Designing a minibinder for a cupin type-2 domain-containing protein

The target is a cupin type-2 domain-containing protein from Cyanobacteriota.

Target sequence: MKKLSLILPLAILTFGSIAVKSQDTSPNTYTQSVTREVLANGYPTQDKKQILELVRYTIAPKTKLPIHIHPGMQIERVESGTLTYTVVDGEAKITKANGTEVILKKGKTIDITVGDALVEPGGMVHYGENKTNSPVILLSASLFDAKQPKSILINPQNK

Starting binder sequence: DEPTEEQLQAALAILKVLYLKGAGSDEEIEAFIKAYYIVTKSPKYQKLLLDFMFENSKGRRDTAV

A model of the two together, with the target as the first chain:
């Protein structure tokens, strides 16, 4: 289909090529907008269709991530930096470092920083943004459907 | 109630269009969410959707937080 082929193929390939320069480990020359590093995982004894993962996310500076959902619950704590977090549909529960709880409702945005944690129910529509000049690091635990993608992207471009 | 076959087919069609286009407006995002909720009630249609997304995700980043 001529119209569809014009819209997609080269822009994405070009982006991928620009993002990878690993030969020189100079700071901030490698731009991958977010990485998901699995630190540990296992299958719950009573439901092996799900996978429990402990994950480190690293979000590059000046990065707005896609609007998405997860195929299960994810909980996470900010280990470094400040994440600007928006709920598009559903709710998230945020526990601030001082122990105060906030319910972040549909259409609302909050900045979460070191020591803040949040609960994302499965199927809640959300996105994060690193508006800062430093990486954001999250420690995350997830209980997802083992056969689904970790993120189902609703708006990959999120402009 | 369980969605009808017609509702599942319509939801899947909406999701395919919006996935390829990228849901940008508030209305499009809302339509995507509603359709996805319907589709995930059926293992058959959920698989059809995931197969479609896999086939059509080449060059897209699928990592988000």

All structures and binding effects described here are predicted by computation, and none is measured in an experiment.

1. What does T63K do in the binder's C-terminal loop? It lowers predicted affinity, so the starting design remains the incumbent, the best so far. Thr63 rests against the target's Val34, whereas the lysine variant cannot be placed reliably. A long, charged side chain may suit this small hydrophobic contact less than compact threonine does.

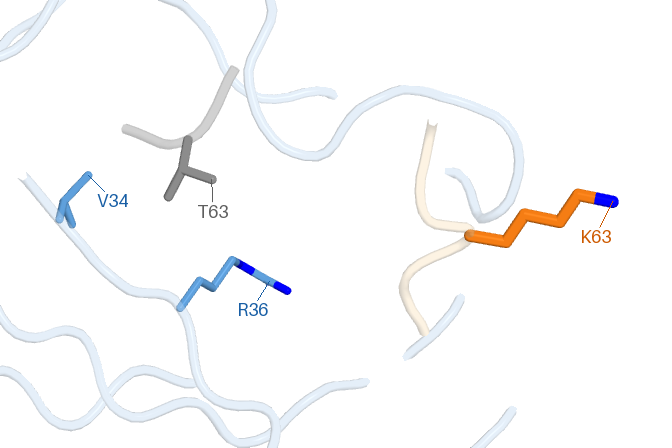
T63K overlaid on the incumbent's pose near Val34 and Arg36, with the old side chain gray, the new one orange and target residues blue. Dashes in these pictures mark polar contacts in a single prediction; some don't hold up in repeat predictions, and the text doesn't count them.

2. How does I29Y, in the binder's second helix, compare? It underperforms in silico and is dropped. Ile29 only grazes the target's Val88 and Ile154, yet with tyrosine the binding arrangement becomes uncertain. Perhaps there is too little room here for an aromatic ring.

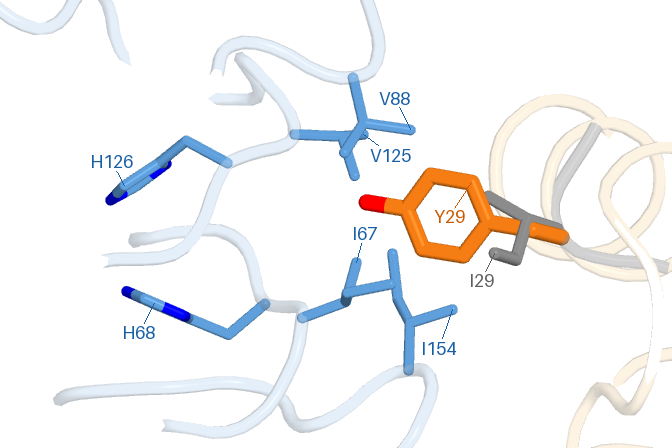
I29Y overlaid on the incumbent's pose, near target Val88, Val125 and Ile154.

3. What happens when K47E and M53V enter the third helix together? This variant is far superior by the score and becomes the incumbent. Met53 packs against the target's Ile152, while Val53 meets both Ile152 and Pro149. Lys47 has no stable partner, and Glu47 merely brushes target Gln148. The binder also shifts, bringing its Tyr19 onto target Ile152 and its Tyr37 into a hydrogen bond with target Asp89, while giving up hydrogen bonds to Asn155 and Gln148 and packing against Val34. The shorter, branched valine may allow a better seating, though this pair alone cannot assign the credit.

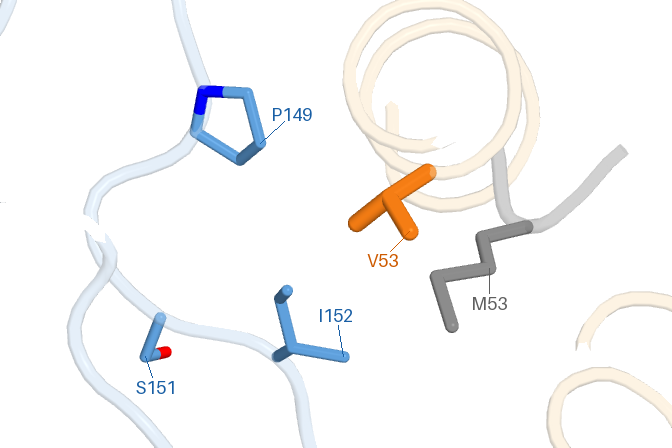
M53V beside target Pro149, Ser151 and Ile152.

4. What follows from V65R, at the binder's C-terminus? Predicted affinity is far lower, and valine stays. Val65 nestles against the target's Tyr57, Ile59 and Leu65, and its backbone hydrogen-bonds to His68 and His70. With arginine, no dependable complex emerges, plausibly because a long, charged group fits this hydrophobic pocket poorly.

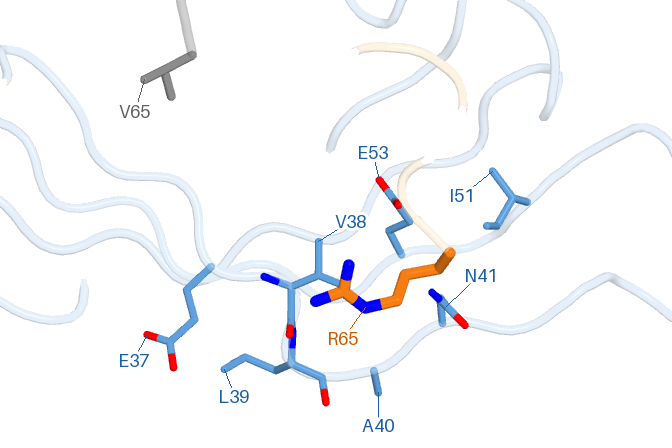
V65R overlaid on the incumbent's pose, with target Glu37, Leu39, Ile51 and Glu53.

5. How does V53A fare in the third helix? It underperforms heavily in silico and is set aside. Val53 lies against the target's Pro149 and Ile152, and the alanine variant has no well-defined placement. Taken with the methionine version, this suggests a site for a medium-sized hydrophobic group, with alanine too short to fill it.

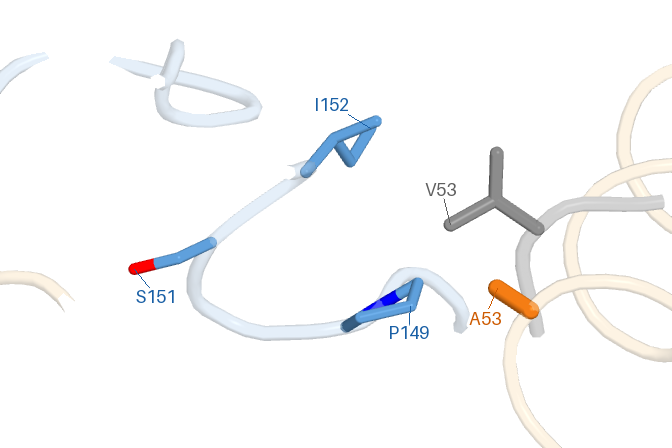
V53A next to target Pro149, Ser151 and Ile152.

6. What is the effect of Y36E in the second helix? The variant is far inferior by the score, so tyrosine remains. The Tyr36 ring covers the target's Ile69 and Ile152, while glutamate leaves the docking in doubt. A carboxylate is costly to remove from water and probably cannot replace a broad ring against two isoleucines.

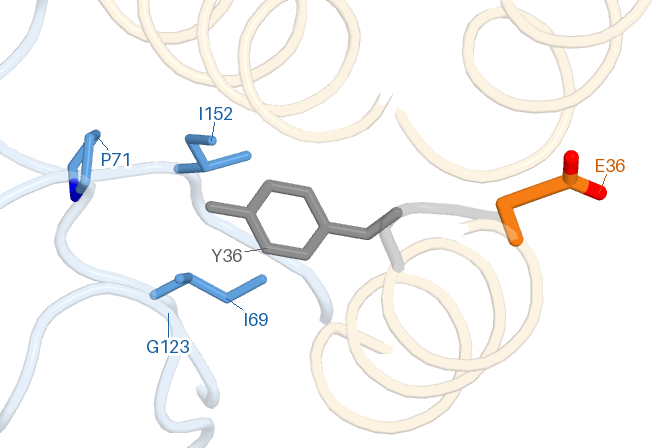
Y36E overlaid on the incumbent's pose, among target Ile69, Pro71, Gly123 and Ile152.

7. What comes of pairing F54Q in the third helix with A64M in the terminal loop? Predicted affinity is much lower, and neither mutation is kept. In the incumbent, Phe54 touches target Pro149 and Ala64 touches target His68; the variant finds no convincing position. Loss of the ring, crowding by methionine, or both could be responsible.

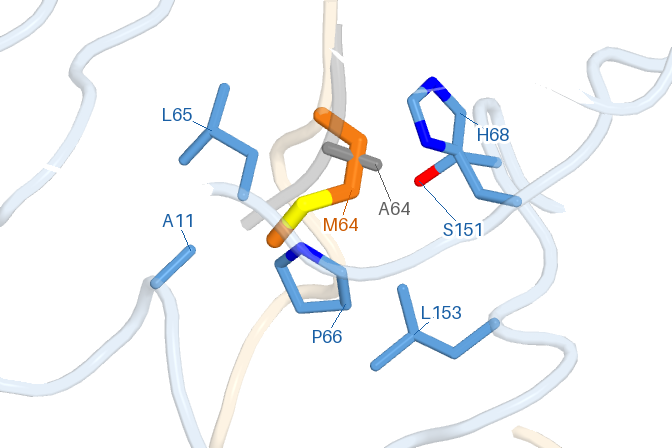
A64M with target Leu65, Pro66, His68, Ser151 and Leu153.

8. Where does F32T, in the second helix, rank? By the score it is far inferior to the incumbent. Phe32 spans the target's Ile152 and Ile154, and with threonine the complex cannot be modelled with confidence. The smaller, more polar side chain likely leaves this hydrophobic stretch of strand poorly covered.

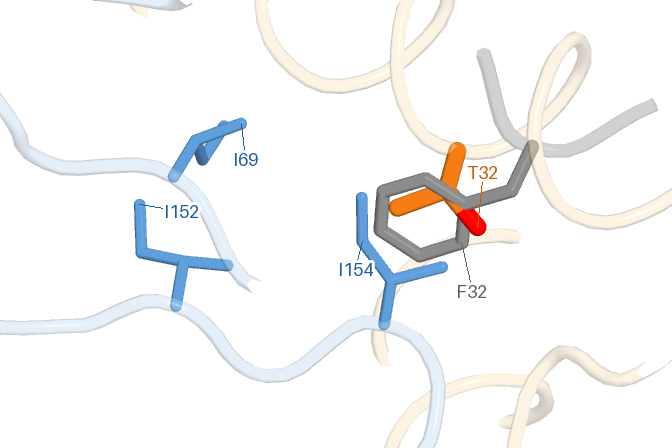
F32T facing target Ile69, Ile152 and Ile154.

9. What does V65W make of the binder's last position? The variant underperforms by a wide margin in silico and is discarded. Valine's fit against target Tyr57, Ile59 and Leu65 gives way to an unresolved binding mode. Since tryptophan is largely hydrophobic, bulk may be the problem it shares with arginine.

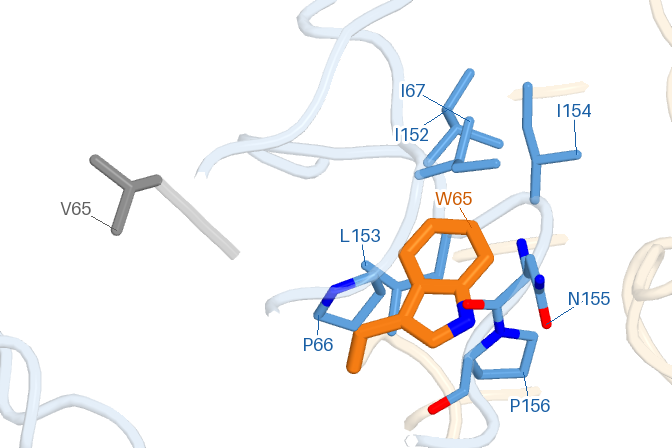
V65W overlaid on the incumbent's pose, with target Pro66, Ile67, Ile152 and Ile154.

10. How does the charge reversal R61D play out in the terminal loop? It outperforms the incumbent in silico and is carried forward. Arg61 leans on target Gln32, whereas Asp61 lies against target Pro149 and hydrogen-bonds through its backbone to Ser151. Binder Tyr19, Arg60 and Thr63 gain contacts with target Leu153, Tyr30 and Val34, respectively, although binder Val65 loses its hydrogen bond to His126. No salt bridge appears, so the benefit may come from how the loop settles.

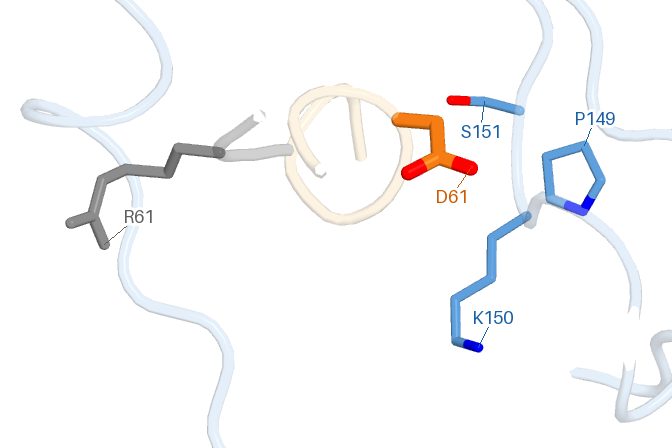
R61D near target Pro149, Lys150 and Ser151, with the old binder laid onto the new pose.

11. What happens with G22F, in the loop after the first helix? Predicted affinity is far lower, and glycine is retained. Gly22 just skims the target's Ile154 and Pro156, and the phenylalanine variant lacks a trustworthy placement. The turn may need glycine's small size or its freedom to adopt unusual backbone angles.

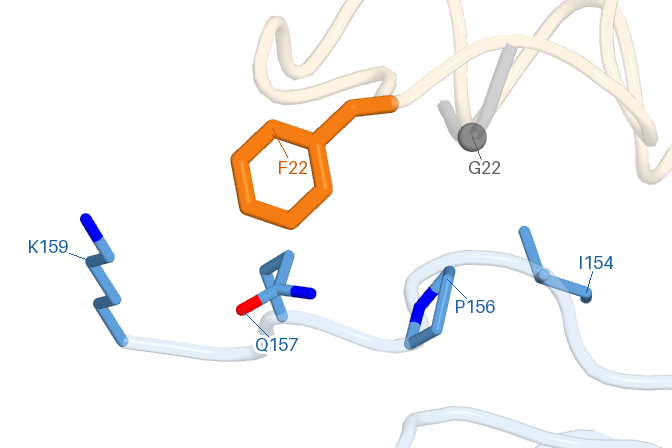
G22F overlaid on the incumbent's pose, near target Ile154, Pro156, Gln157 and Lys159.

12. What about A23L, in the same loop? This variant is far inferior by the score and is not kept. Ala23 packs against target Ile154, pairs with it through a backbone-to-backbone hydrogen bond, and also bonds to Asn155. Leucine yields no reliable complex, possibly because its bulk holds the two backbones apart.

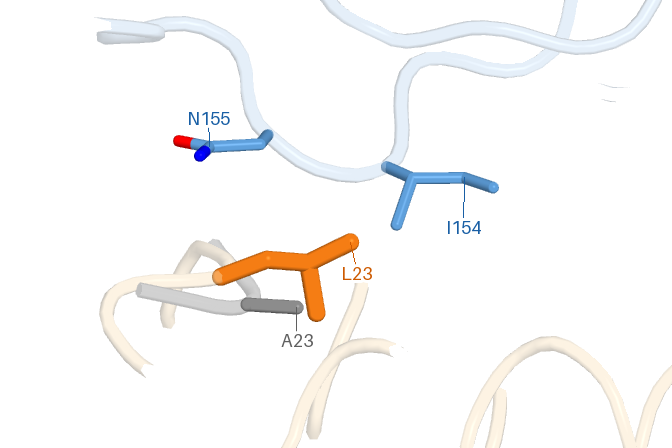
A23L overlaid on the incumbent's pose, beside target Ile154 and Asn155.

13. How do I14L in the first helix and Y37F in the second perform together? They underperform severely in silico, leaving the incumbent in place. Ile14 has only a faint contact with target Leu8, and Leu14 has no consistent one. Tyr37 both packs against and hydrogen-bonds to target Asp89, while Phe37 does neither. Binder Tyr19 and Leu50 also lose contact with target Leu153 and Pro149, respectively. The missing hydroxyl is a plausible cause, but neither mutation is tested alone.

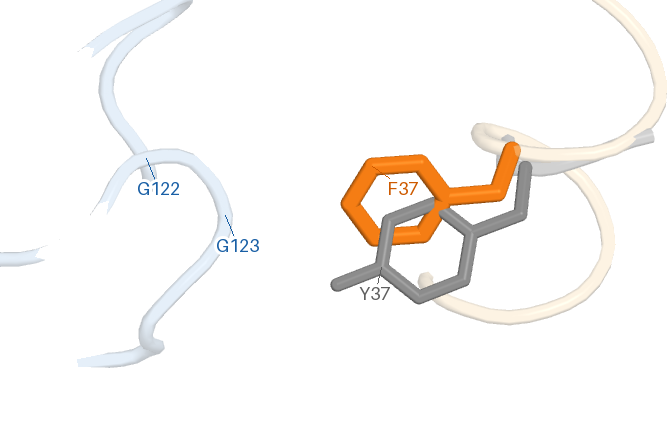
Y37F near target Gly122 and Gly123, with the old binder laid onto the new pose.

14. What does F54K do in the third helix? Predicted affinity is higher, making this the new incumbent. Like phenylalanine, Lys54 touches target Pro149, but it also lies along target Lys147 and hydrogen-bonds to its backbone. Elsewhere, binder Ala64 gains contact with target Tyr30. Lysine may suit this site because its hydrocarbon stem can pack while its amine reaches a backbone carbonyl.

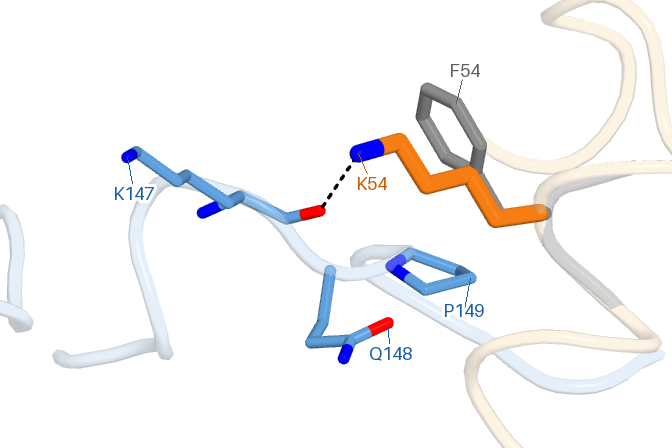
F54K alongside target Lys147, Gln148 and Pro149.

15. What results from placing both G22E and A23E in the loop after the first helix? The pair is inferior by the score and is dropped. Glu22 packs against target Pro156, which glycine only skims, but sits near the like charge of target Asp24. Glu23 loses alanine's backbone bond and packing with target Ile154, and just brushes Asn155 and Gln157. Binder Asp62 gains contact with target Lys150, but repulsion, the lost pairing, or both may outweigh that.

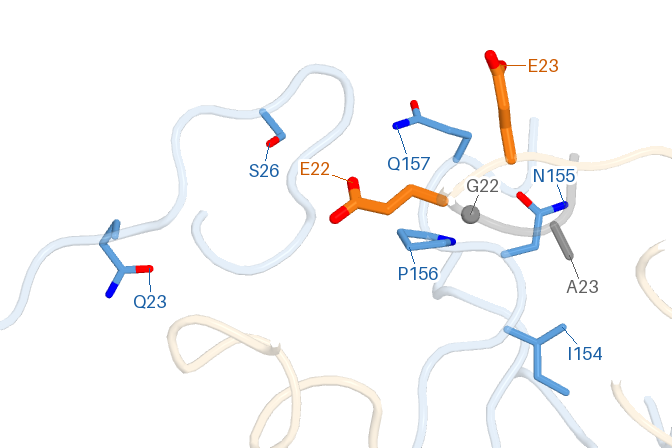
G22E and A23E with target Ile154, Asn155, Pro156 and Gln157.

16. How does V65A compare at the C-terminus? Predicted affinity is about the same, so the incumbent stands. Ala65 still touches target Tyr57 but no longer Ile59 or Leu65, and its backbone bonds to His70 and Gln74 in place of His68 and His70. The loop gains a backbone pairing with target Ser151 while losing contacts to Tyr30, Val34 and Arg36. Set beside arginine and tryptophan, alanine suggests that fitting into this pocket matters more than filling it.

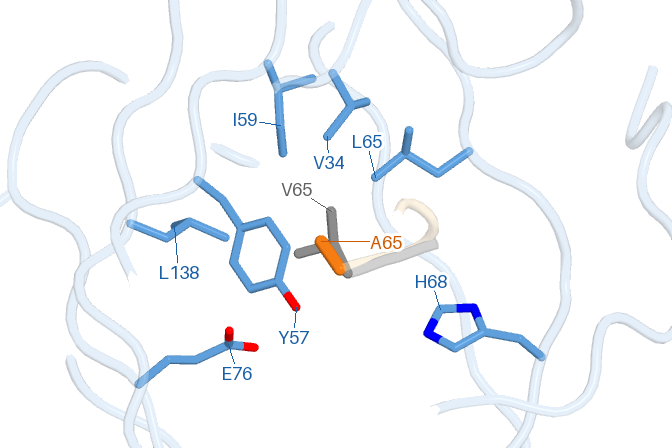
V65A among target Tyr57, Ile59, Leu65, His68 and Leu138.

17. What is the result of Y19Q in the first helix with L50H in the third? The variant is roughly level by the score and is not adopted. Tyr19 packs against target Ile152 and Leu153, whereas Gln19 bonds to the Leu153 backbone and touches Pro156. His50 keeps leucine's contacts with target Gln148 and Pro149, loses Pro71 and Ile152, and bonds to the Lys147 backbone. Elsewhere, some packing disappears while polar links form, including a salt bridge from binder Asp26 to target Lys106. The gains and losses appear to cancel.

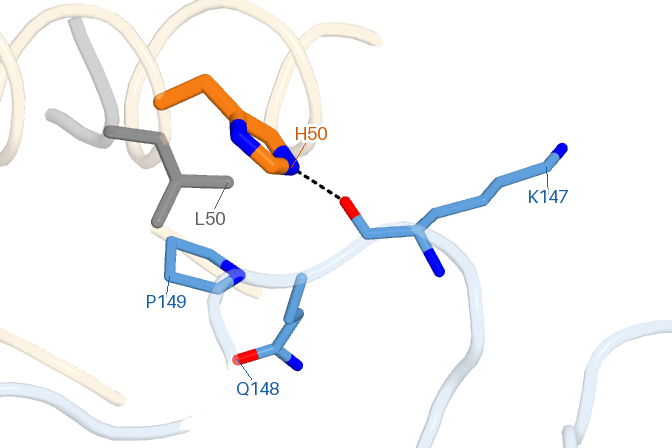
L50H near target Lys147, Gln148 and Pro149, with the old binder laid onto the new pose.

18. What happens when E47K returns this third-helix position to lysine? The two designs perform alike in silico, and Glu47 stays. Either side chain makes only glancing contact with target Gln148. Charge here seems to matter little, which points to M53V as the likely source of the gain in variant 3.

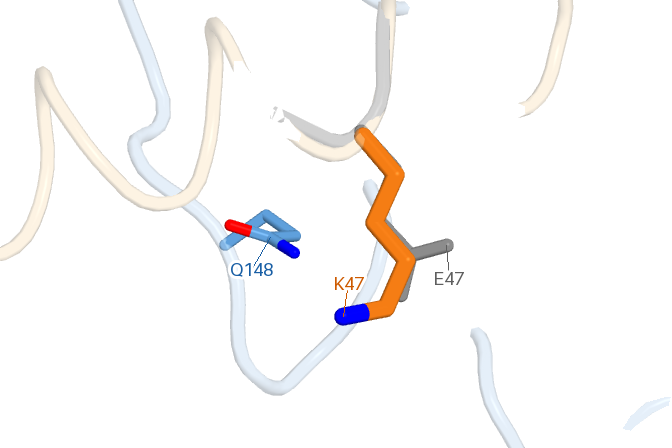
E47K beside target Gln148.

19. Where does the combination of A23S in the first loop and K54G in the third helix land? Predicted affinity is essentially unchanged, and the incumbent holds. Ser23 preserves alanine's backbone bond and packing with target Ile154, as a small residue might. Gly54 gives up target Lys147 and scarcely reaches Pro149, and binder Ala64 loses target Tyr30. The contacts do not explain why these losses cost so little, which cautions against treating the Lys54 hydrogen bond as essential.

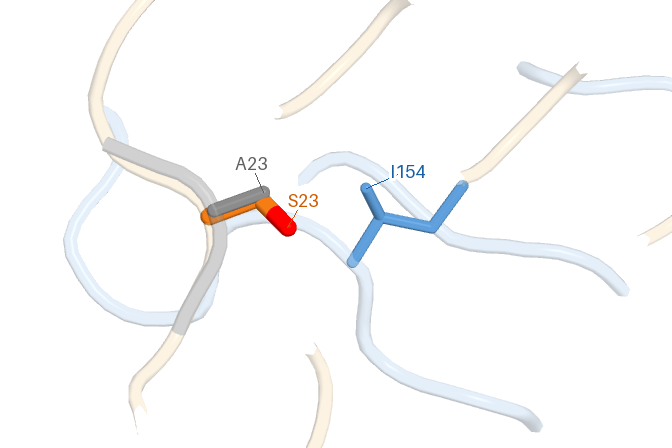
A23S against target Ile154.

The best design overall is variant 14, which carries K47E, M53V, F54K and R61D. It is far superior to the start by the score, and its interface is predicted with confidence.

Final binder sequence: DEPTEEQLQAALAILKVLYLKGAGSDEEIEAFIKAYYIVTKSPKYQELLLDFVKENSKGRDDTAV

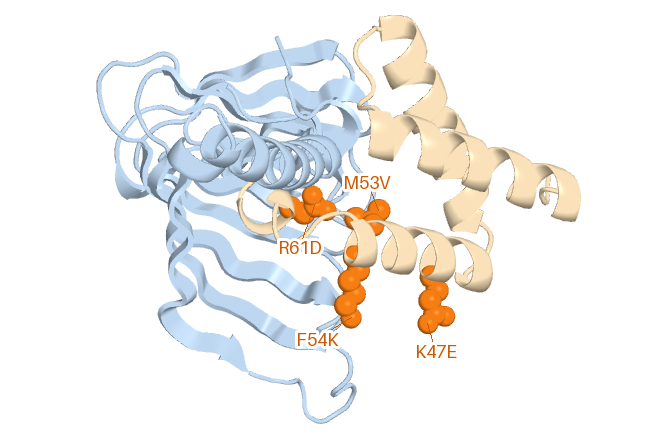
The final complex, with the target pale blue, the binder pale orange and side chains that differ from the start as orange spheres.

The predictions favor a binder that covers the target's hydrophobic Pro149, Ile152 and Ile154. That calls for aromatic rings at binder positions 32 and 36 and a compact, branched side chain such as valine at 53. Tyrosine at 37, bonded to target Asp89, is probably worth keeping, although the evidence comes from a paired mutation. Aspartate is preferred to arginine at binder position 61, and lysine to phenylalanine at 54, where glycine is also tolerated alongside A23S. Position 47 accepts either charge, and 19 and 50 can turn polar together.

Where the binder's loops approach the target, the predictions favor small residues: glycine at 22, alanine or serine at 23, threonine at 63, and valine or alanine at 65, with alanine the cautious choice at 64. They argue against bulky or long, charged side chains at these loop sites, against trimming position 53 to alanine, and against replacing the rings at 32 and 36 with small polar or acidic groups.